The target is an NADPH-dependent FMN reductase-like domain-containing protein from Hyphomicrobiales.

Target sequence: MALLVSRCWCYHKHLAMLIVKLIPEGLPMTKLLALSGSLRAVSMNKSVLEACSQLVPAGVSVALYAGLAGLPPFNPDLDGDKPPKKIVALRKQVGAADGLIISCPEYAHGIPGSFKNMLDWLVSCVEFPGKPVLLINTSPHSERITPLLMEVLMTMSAHVITSAALTLPLKGRKLDADGIAKSAEFGTPLRAGLASFVDGINAV

Starting nanobody, numbered sequentially along the chain: QLQLVESGGGLVQAGGSMRLSCAASRNVAFFATGWHRQAPGKQRELVAKILSVRTAYADSVKGRFTISRDNTKNTVYLQMNSLKVEDTAVYYCAAFDMDAGELYWGQGTQVTVSS

The two are predicted to dock like this:
């Protein structure tokens, strides 16, 4: 069973392994973590991130972070050797990701409080510096959110890939994830941006 | 432009250890960086890569080789333990600038593992 594989089930126990000796020295699947800044049950920001799961290249996974609403308020007194369990889980998911995809609304001319709270908990996260980030703006008339996120993310040493950043004017279009993915107007540029982002992650 | 200079190669006995260094001419904290190797008569192959804190290794070196990076010194390292004759190759440092879309290579350093 010398040289082989990612999916071989030669069916059994001991000789299953002799699928072609060209089995690659595998790199793991590229893992992207999608972060919506919206807590709403129905949100353009959530829908565009769900569409990303449909549009990524083969060998790429997108997990949508589901824990935003449950994060405790940031308190540096709690950020010692035993941070809250939900913060440990957040940091583990971020650390396991090869890149982040962020789609975040603008609330009251700023970053939504729940999303900023998550970012505050990530300031001390050693896995965050250098992390590639793809920004998606679903509401281009919201002029402040992108510069504000850029400032915070850059201060935290994330690597926002500005050449891959996307503006997809989805407000008022009433599209769900499937509609976004199938749309020539939105799905085509989203697919292209995702491919470029992933190619950069895997270029070495 | 970015220049990459490998060092630390040479002759080592099978079972031995060696550490390669790749000095970058400027900061590469936001670059994807890694090591490739090319044995005589073979295609160049990825050995290890690091992007932020995420690392990946070729199956043939997992558990034996460790990539690391010191951003204060602009240096990428490859610690190679339990060396085998089949690890004999020219080792190349690589760096990809995700902003510019540009891939850079060093000139290579020879590693020879004798039995």
């Amino acid at each position: 069973m010398a040289l082989l594989v990612s999916r071989c089930w030669c069916y059994h126990k001991h000789l299953a392994m002799l699928i072609v000796k060209l089995i690659p020295e595998g790199l793991p699947m590229t893992k992207l973590l999608a972060l919506s800044g919206s807590l709403r049950a129905v949100s353009m920001n959530k829908s565009v991130l769900e569409a990303c799961s449909q549009l990524v290249p083969a060998g790429v996974s997108v997990a949508l972070y589901a824990g935003l609403a449950g994060l405790p308020p940031f308190n540096p007194d709690l950020d010692g050797d035993k941070p809250p369990k939900k913060i440990v889980a957040l940091r583990k998911q971020v650390g396991a990701a090869d890149g982040l995809i962020i789609s975040c609304p603008e609330y009251a001319h700023g970053i939504p409080g729940s999303f900023k709270n998550m970012l505050d908990w990530l300031v001390s996260c050693v896995e965050f510096p250098g992390k590639p980030v793809l920004l998606i703006n679903t509401s281009p008339h919201s002029e402040r959110i992108t510069p504000l996120l850029m400032e915070v993310l850059m201060t935290m040493s994330a690597h926002v890939i500005t050449s891959a950043a996307l503006t997809l004017p989805l407000k008022g279009r009433k599209l769900d994830a499937d509609g976004i993915a199938k749309s020539a107007e939105f799905g085509t540029p989203l697919r292209a941006g995702l491919a470029s982002f992933v190619d950069g992650i895997n270029a070495v | 432009q970015l220049q990459l200079v490998e060092s630390g190669g040479g002759l080592v006995q099978a079972g031995g250890s060696m550490r390669l260094s790749c000095a970058a001419s400027r900061n590469v904290a936001f670059f994807a960086t890694g090591w490739h190797r090319q044995a005589p008569g073979k295609q160049r192959e990825l050995v290890a890569k690091i992007l932020s804190v995420r690392t990946a290794y070729a199956d043939s070196v997992k558990g034996r080789f460790t990539i690391s990076r010191d951003n204060t010194k602009n240096t990428v390292y490859l610690q190679m333990n339990s060396l085998k004759v089949e690890d004999t190759a020219v080792y190349y440092c690589a760096a990809f600038d995700m902003d510019a879309g540009e891939l850079y290579w060093g000139q290579g350093t020879q590693v020879t593992v004798s039995s």

All structures and binding effects here come from computation, and none has been measured.

## Step 1: Leu51Arg

Leu51, in the binder's CDR2 loop, rests against target Pro132 and Ile201. What does Leu51Arg do to this hydrophobic contact?

Result: Predicted binding is essentially unchanged, so the starting design remains the template, the best design so far and the basis for the next edit. Arg51 still touches Pro132 and hydrogen-bonds to the backbone of target Gly200 and Ile201, which may offset the lost leucine packing.

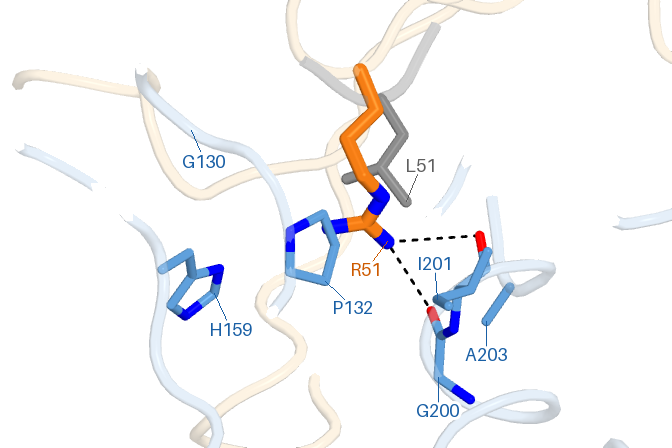
Leu51Arg near target Pro132, Gly200 and Ile201, with the old side chain gray, the new one orange and target residues blue. Dashes in these pictures mark polar contacts in a single prediction; the text follows the consensus of the predictions, so the two can differ.

## Step 2: Tyr57Phe + Phe96Arg

The binder's Tyr57 grazes target Gly26, while Phe96 in CDR3 lies against target Gly200 and Ala203. How does Tyr57Phe + Phe96Arg fare?

Result: Predicted binding is much weaker, and the variant cannot be placed reliably on the target. A flexible, charged arginine may be a poor substitute for a flat ring, though the two edits are not separated.

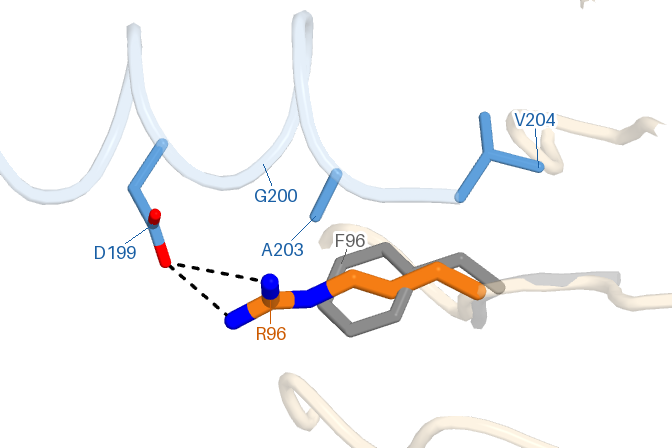
Phe96Arg beside target Gly200 and Ala203.

## Step 3: Ser52Thr

Binder Ser52 hydrogen-bonds to the backbone of target Pro129 and sits against Gly130. What happens when Ser52Thr keeps the hydroxyl and adds a methyl group?

Result: The edit is predicted to be very harmful, leaving no dependable model of the complex. There is probably too little room for a branched side chain so close to the target's loop.

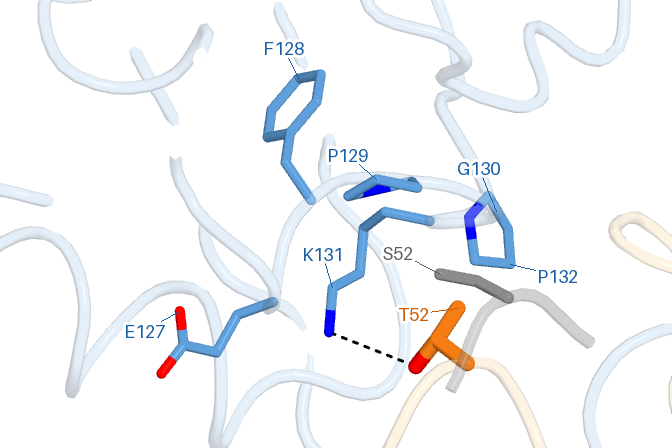
Ser52Thr next to target Pro129 and Gly130.

## Step 4: Ser52Pro

The template still has Ser52 and its hydrogen bond to target Pro129. How does the compact ring of Ser52Pro compare?

Result: Predicted binding is sharply reduced, and the binder's position becomes uncertain. Proline lacks the hydroxyl and restricts the backbone, and either could disturb the fit.

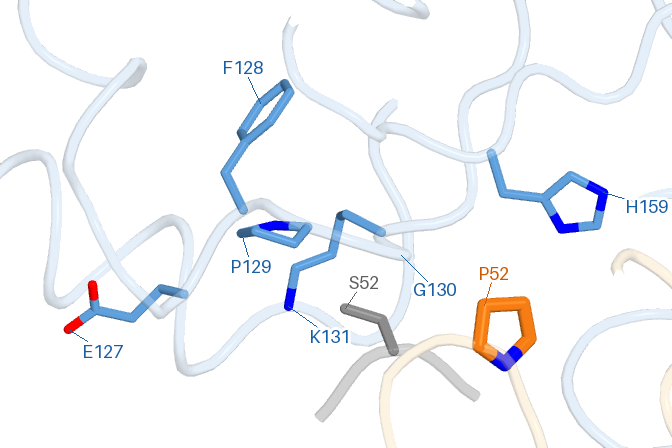
Ser52Pro with target Pro129, Gly130 and Lys131.

## Step 5: Ala56Asn

Ala56 in CDR2 makes only glancing contact with target Pro28. What comes of a larger, polar side chain in Ala56Asn?

Result: Predicted binding is much stronger, and this variant becomes the template. Asn56 still only brushes Pro28, while binder Phe30 gains contact with target Ala158. These contacts hardly explain so large a gain, although an effect on loop shape is possible.

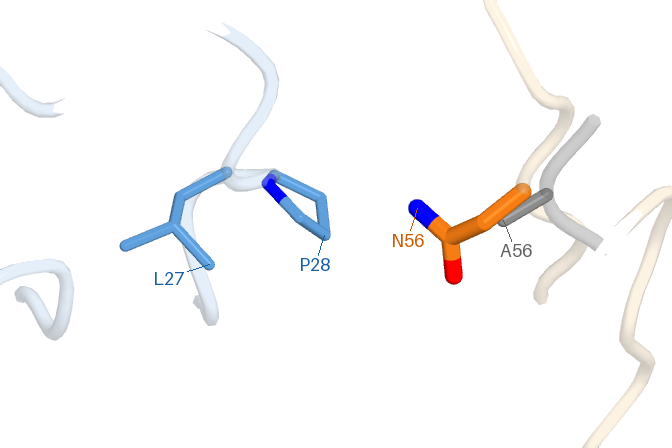
Ala56Asn near target Leu27 and Pro28.

## Step 6: Ser52Arg + Phe96Asp

Binder Ser52 meets target Pro129 and Gly130, and binder Phe96 covers target Gly200 and Ala203. What if Ser52Arg + Phe96Asp puts a charge at each site?

Result: The pair is predicted to be highly harmful, with no clear binding arrangement. Arginine may crowd the target's loop, and aspartate offers little nonpolar surface, so either could be responsible.

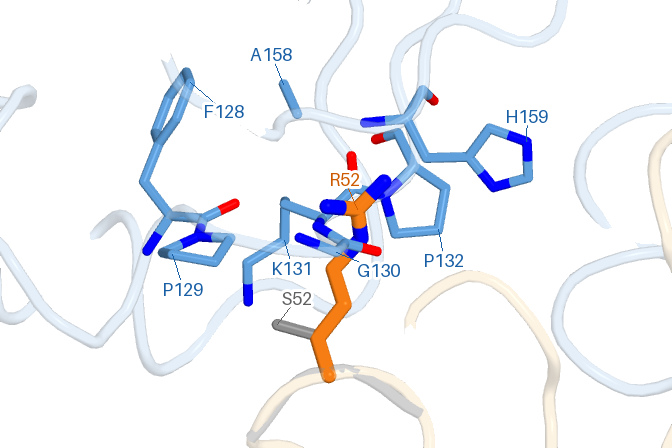
Ser52Arg, overlaid on the template's pose, near target Pro129 and Gly130.

## Step 7: Ser52Gly + Asp99Ser

Asp99 in CDR3 touches and hydrogen-bonds to target His159, while binder Ser52 bonds to target Pro129. What follows when Ser52Gly + Asp99Ser shortens both?

Result: Predicted binding is greatly reduced, and the modelled complex is unreliable. Both hydrogen bonds may be lost, but the effect cannot be assigned to one edit.

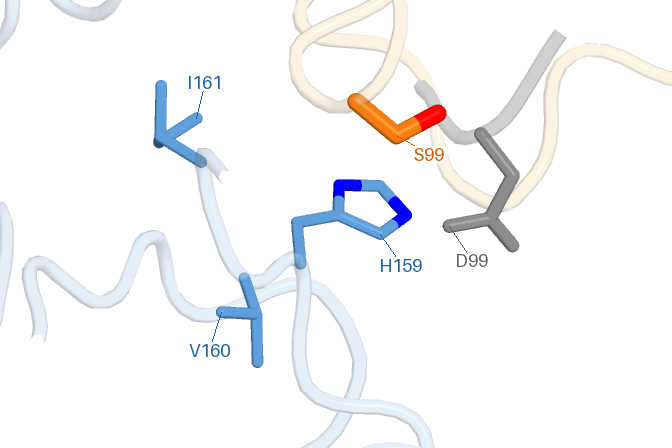
Asp99Ser beside target His159, Val160 and Ile161.

## Step 8: Phe30Ser

Phe30 in CDR1 contacts target Gly130, Ser157, Ala158 and His159, and its backbone hydrogen-bonds to His159. How does a small polar residue do here, in Phe30Ser?

Result: Predicted binding is far weaker, with no trustworthy placement. Serine could make the same backbone bond, which suggests that the ring spanning two target loops is what matters.

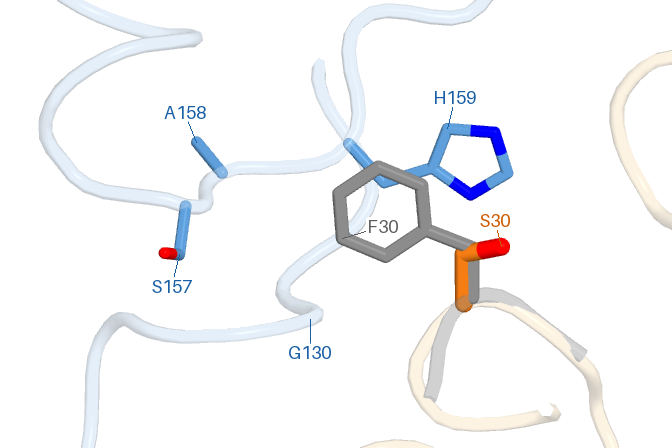
Phe30Ser, overlaid on the template's pose, with target Gly130, Ser157, Ala158 and His159.

## Step 9: Phe96Glu

Binder Phe96 lies over target Gly200 and Ala203, at the end of a helix. What does Phe96Glu do on its own?

Result: This edit is predicted to be very harmful, and the binding geometry is unresolved. Glycine and alanine offer a shallow, uncharged surface that probably suits a ring better than a carboxylate.

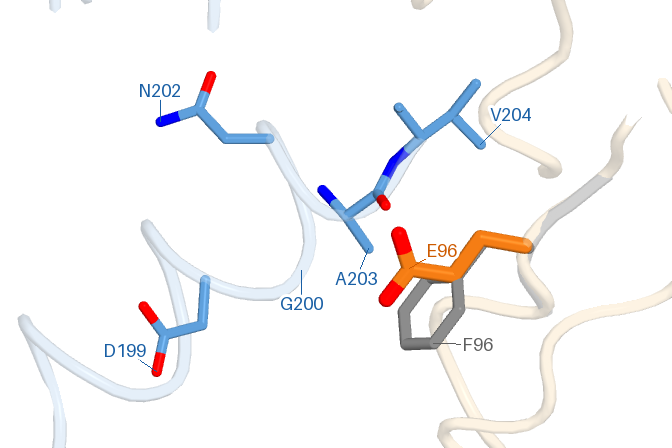
Phe96Glu, overlaid on the template's pose, near target Asp199, Gly200 and Ala203.

## Step 10: Asn56Ile

The template's Asn56 lightly touches target Pro28. How does Asn56Ile, a hydrophobic neighbour for that proline, compare?

Result: Predicted binding is much reduced, and no reliable complex emerges. So faint an original contact does not explain the loss. Asparagine may permit a backbone shape that branched isoleucine resists.

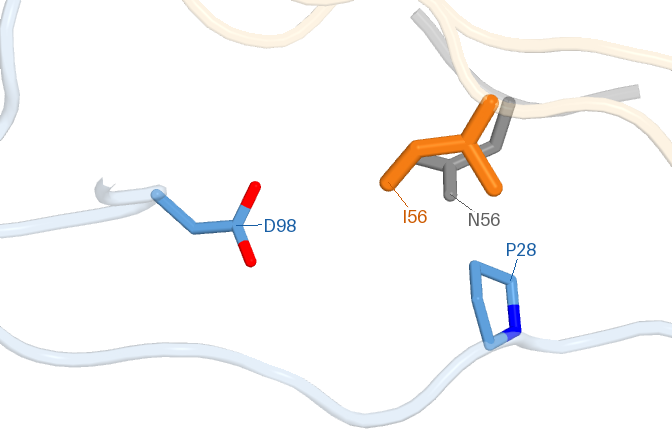
Asn56Ile with target Pro28 and Asp98.

## Step 11: Arg54Tyr + Met98Leu

Binder Arg54 lies along target Ala96, Ala97 and Asp98, hydrogen-bonding to the Ala96 backbone and forming a salt bridge with Asp98, although the target's positive Lys31 is close. Binder Met98 nestles among target Pro132, His159, Ile161, Gly200 and Ile201. What is the effect of Arg54Tyr + Met98Leu?

Result: Together they are predicted to be severely harmful, leaving the binder's placement in doubt. Tyrosine cannot form the salt bridge, and leucine may fit less well than flexible methionine, but neither edit is tested alone.

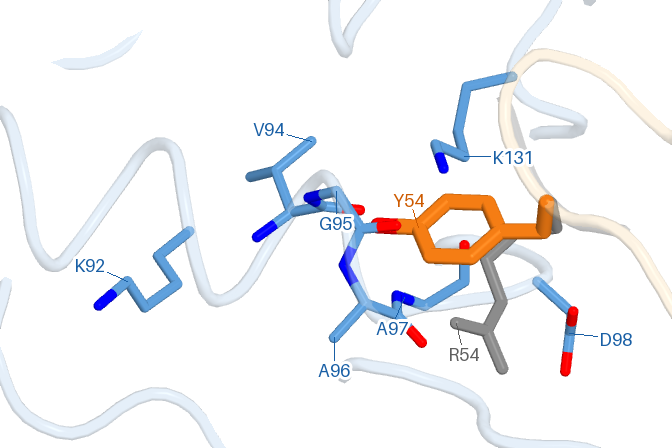
Arg54Tyr, overlaid on the template's pose, beside target Ala96, Ala97 and Asp98.

## Step 12: Phe96Ile

The ring of binder Phe96 still covers target Gly200 and Ala203. What if Phe96Ile keeps the position hydrophobic but changes its shape?

Result: Predicted binding is much weaker, without a convincing bound structure. Hydrophobicity alone seems insufficient, perhaps because isoleucine lacks a broad, flat face.

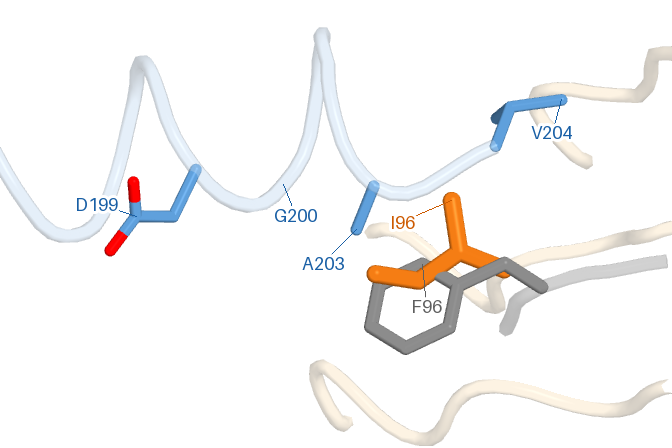
Phe96Ile near target Gly200, Ala203 and Val204.

## Step 13: Val53Ile + Phe96Tyr

Val53 in CDR2 touches target Gly95 and Glu127, and binder Phe96 meets target Gly200 and Ala203. What happens when Val53Ile + Phe96Tyr slightly enlarges both?

Result: Predicted binding is improved, and both edits enter the template. Each new residue keeps the same partners, while binder Phe30 loses contact with target Ala158. Tyrosine preserves the flat ring and isoleucine may fill its space better, though neither can be credited separately.

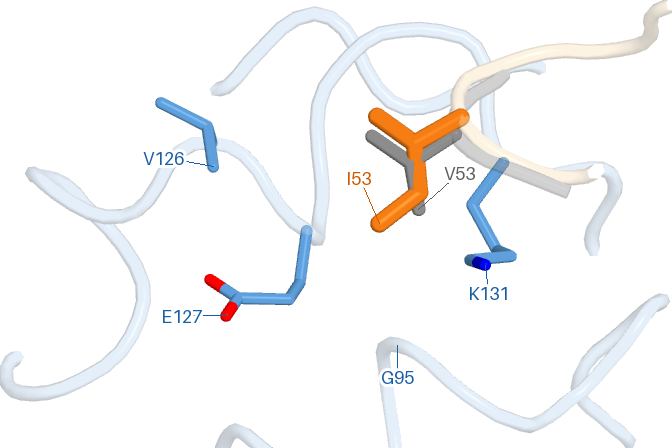
Val53Ile with target Gly95, Val126 and Glu127.

## Step 14: Asn56Pro + Tyr96His

Binder Asn56 skims target Pro28, and binder Tyr96 now rests on target Gly200 and Ala203. How does Asn56Pro + Tyr96His fare?

Result: Predicted binding is far weaker, and the binder's orientation is uncertain. Proline may distort CDR2, histidine's smaller, more polar ring may cover the surface poorly, or both.

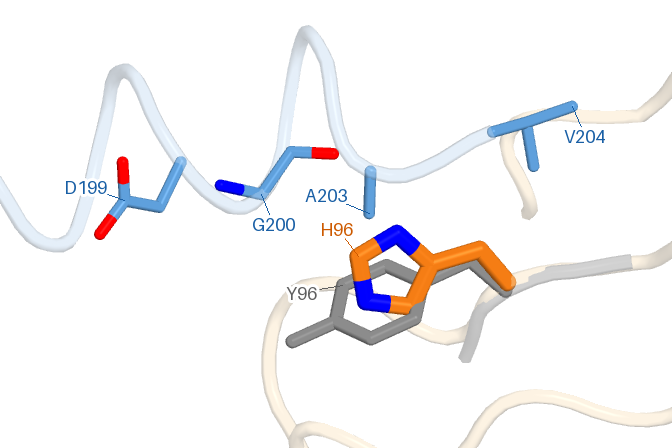
Tyr96His, overlaid on the template's pose, near target Gly200 and Ala203.

## Step 15: Ala32Pro

Ala32 in CDR1 contacts Val204, the last residue of the target sequence. What does the rigid ring of Ala32Pro do?

Result: The edit is predicted to be helpful and joins the template. Pro32 keeps the Val204 contact, binder Lys49 gains a hydrogen bond to target Asn202, and binder Ser52 now touches target Lys131. Binder Arg54 loses packing against target Asp98 but keeps the salt bridge. Proline may steady CDR1 in a suitable shape.

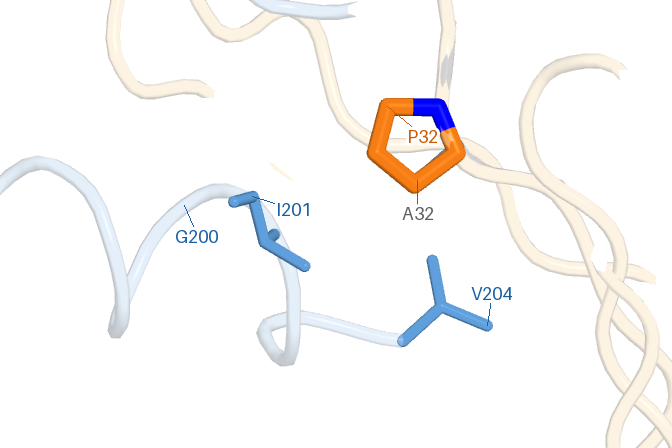
Ala32Pro beside target Gly200, Ile201 and Val204.

## Step 16: Ala95Asp

Ala95 in CDR3 only just reaches target Val204. What comes of adding a negative charge with Ala95Asp?

Result: Predicted binding is greatly reduced, so the template keeps alanine. Asp95 makes the same faint contact, and binder Arg54 regains packing against target Asp98, neither of which explains the loss. A charge may be costly beside the nonpolar valine or its terminal carboxylate.

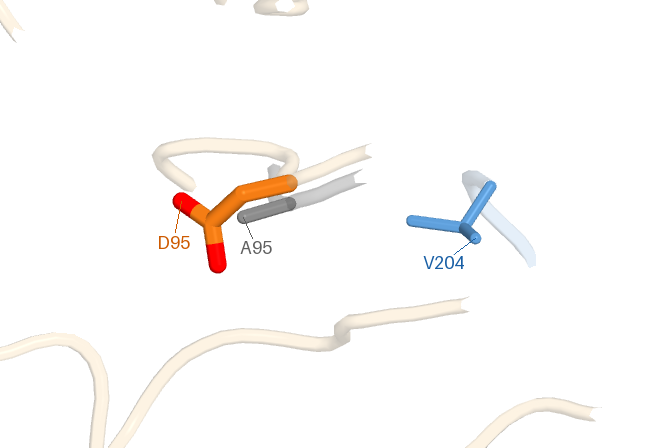
Ala95Asp next to target Val204.

## The resulting design

The best design carries Ala32Pro + Val53Ile + Ala56Asn + Phe96Tyr, and its predicted binding is much stronger than that of the starting nanobody.

Final sequence: QLQLVESGGGLVQAGGSMRLSCAASRNVAFFPTGWHRQAPGKQRELVAKILSIRTNYADSVKGRFTISRDNTKNTVYLQMNSLKVEDTAVYYCAAYDMDAGELYWGQGTQVTVSS

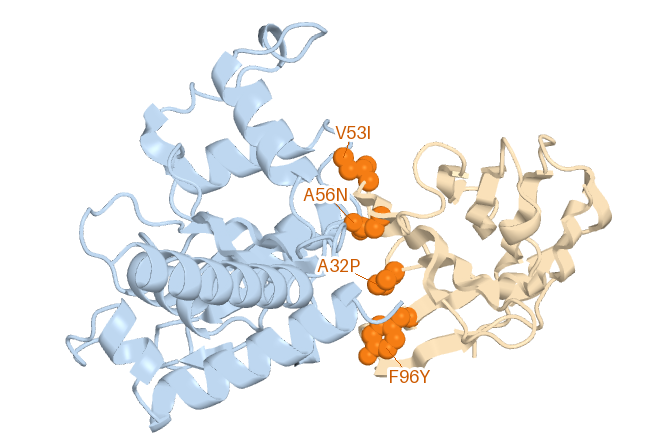
The final complex, with the target pale blue, the binder pale orange and side chains that differ from the start as orange spheres.

## What this target wants

The predictions favor six-membered aromatic rings at two binder positions: phenylalanine at 30, across target Gly130 and Ser157 to His159, and tyrosine or phenylalanine at 96, over target Gly200 and Ala203. Binder Leu51 and Met98 supply hydrophobic packing around target Pro132 and Ile201, although arginine is tolerated at 51.

The favored design also keeps three polar links: binder Ser52 to the target's Pro129 backbone, binder Arg54 to target Asp98, and binder Asp99 to target His159. Evidence for Arg54, Met98 and Asp99 comes only from paired edits. Binder Asn56 and Pro32 each improve predicted binding, possibly through loop shape, while Ile53 is favored in combination with Tyr96.

The predictions argue against replacing the binder's Ser52, shrinking Phe30 to serine, putting isoleucine at 56 or 96, or placing an acidic side chain at 95 or 96.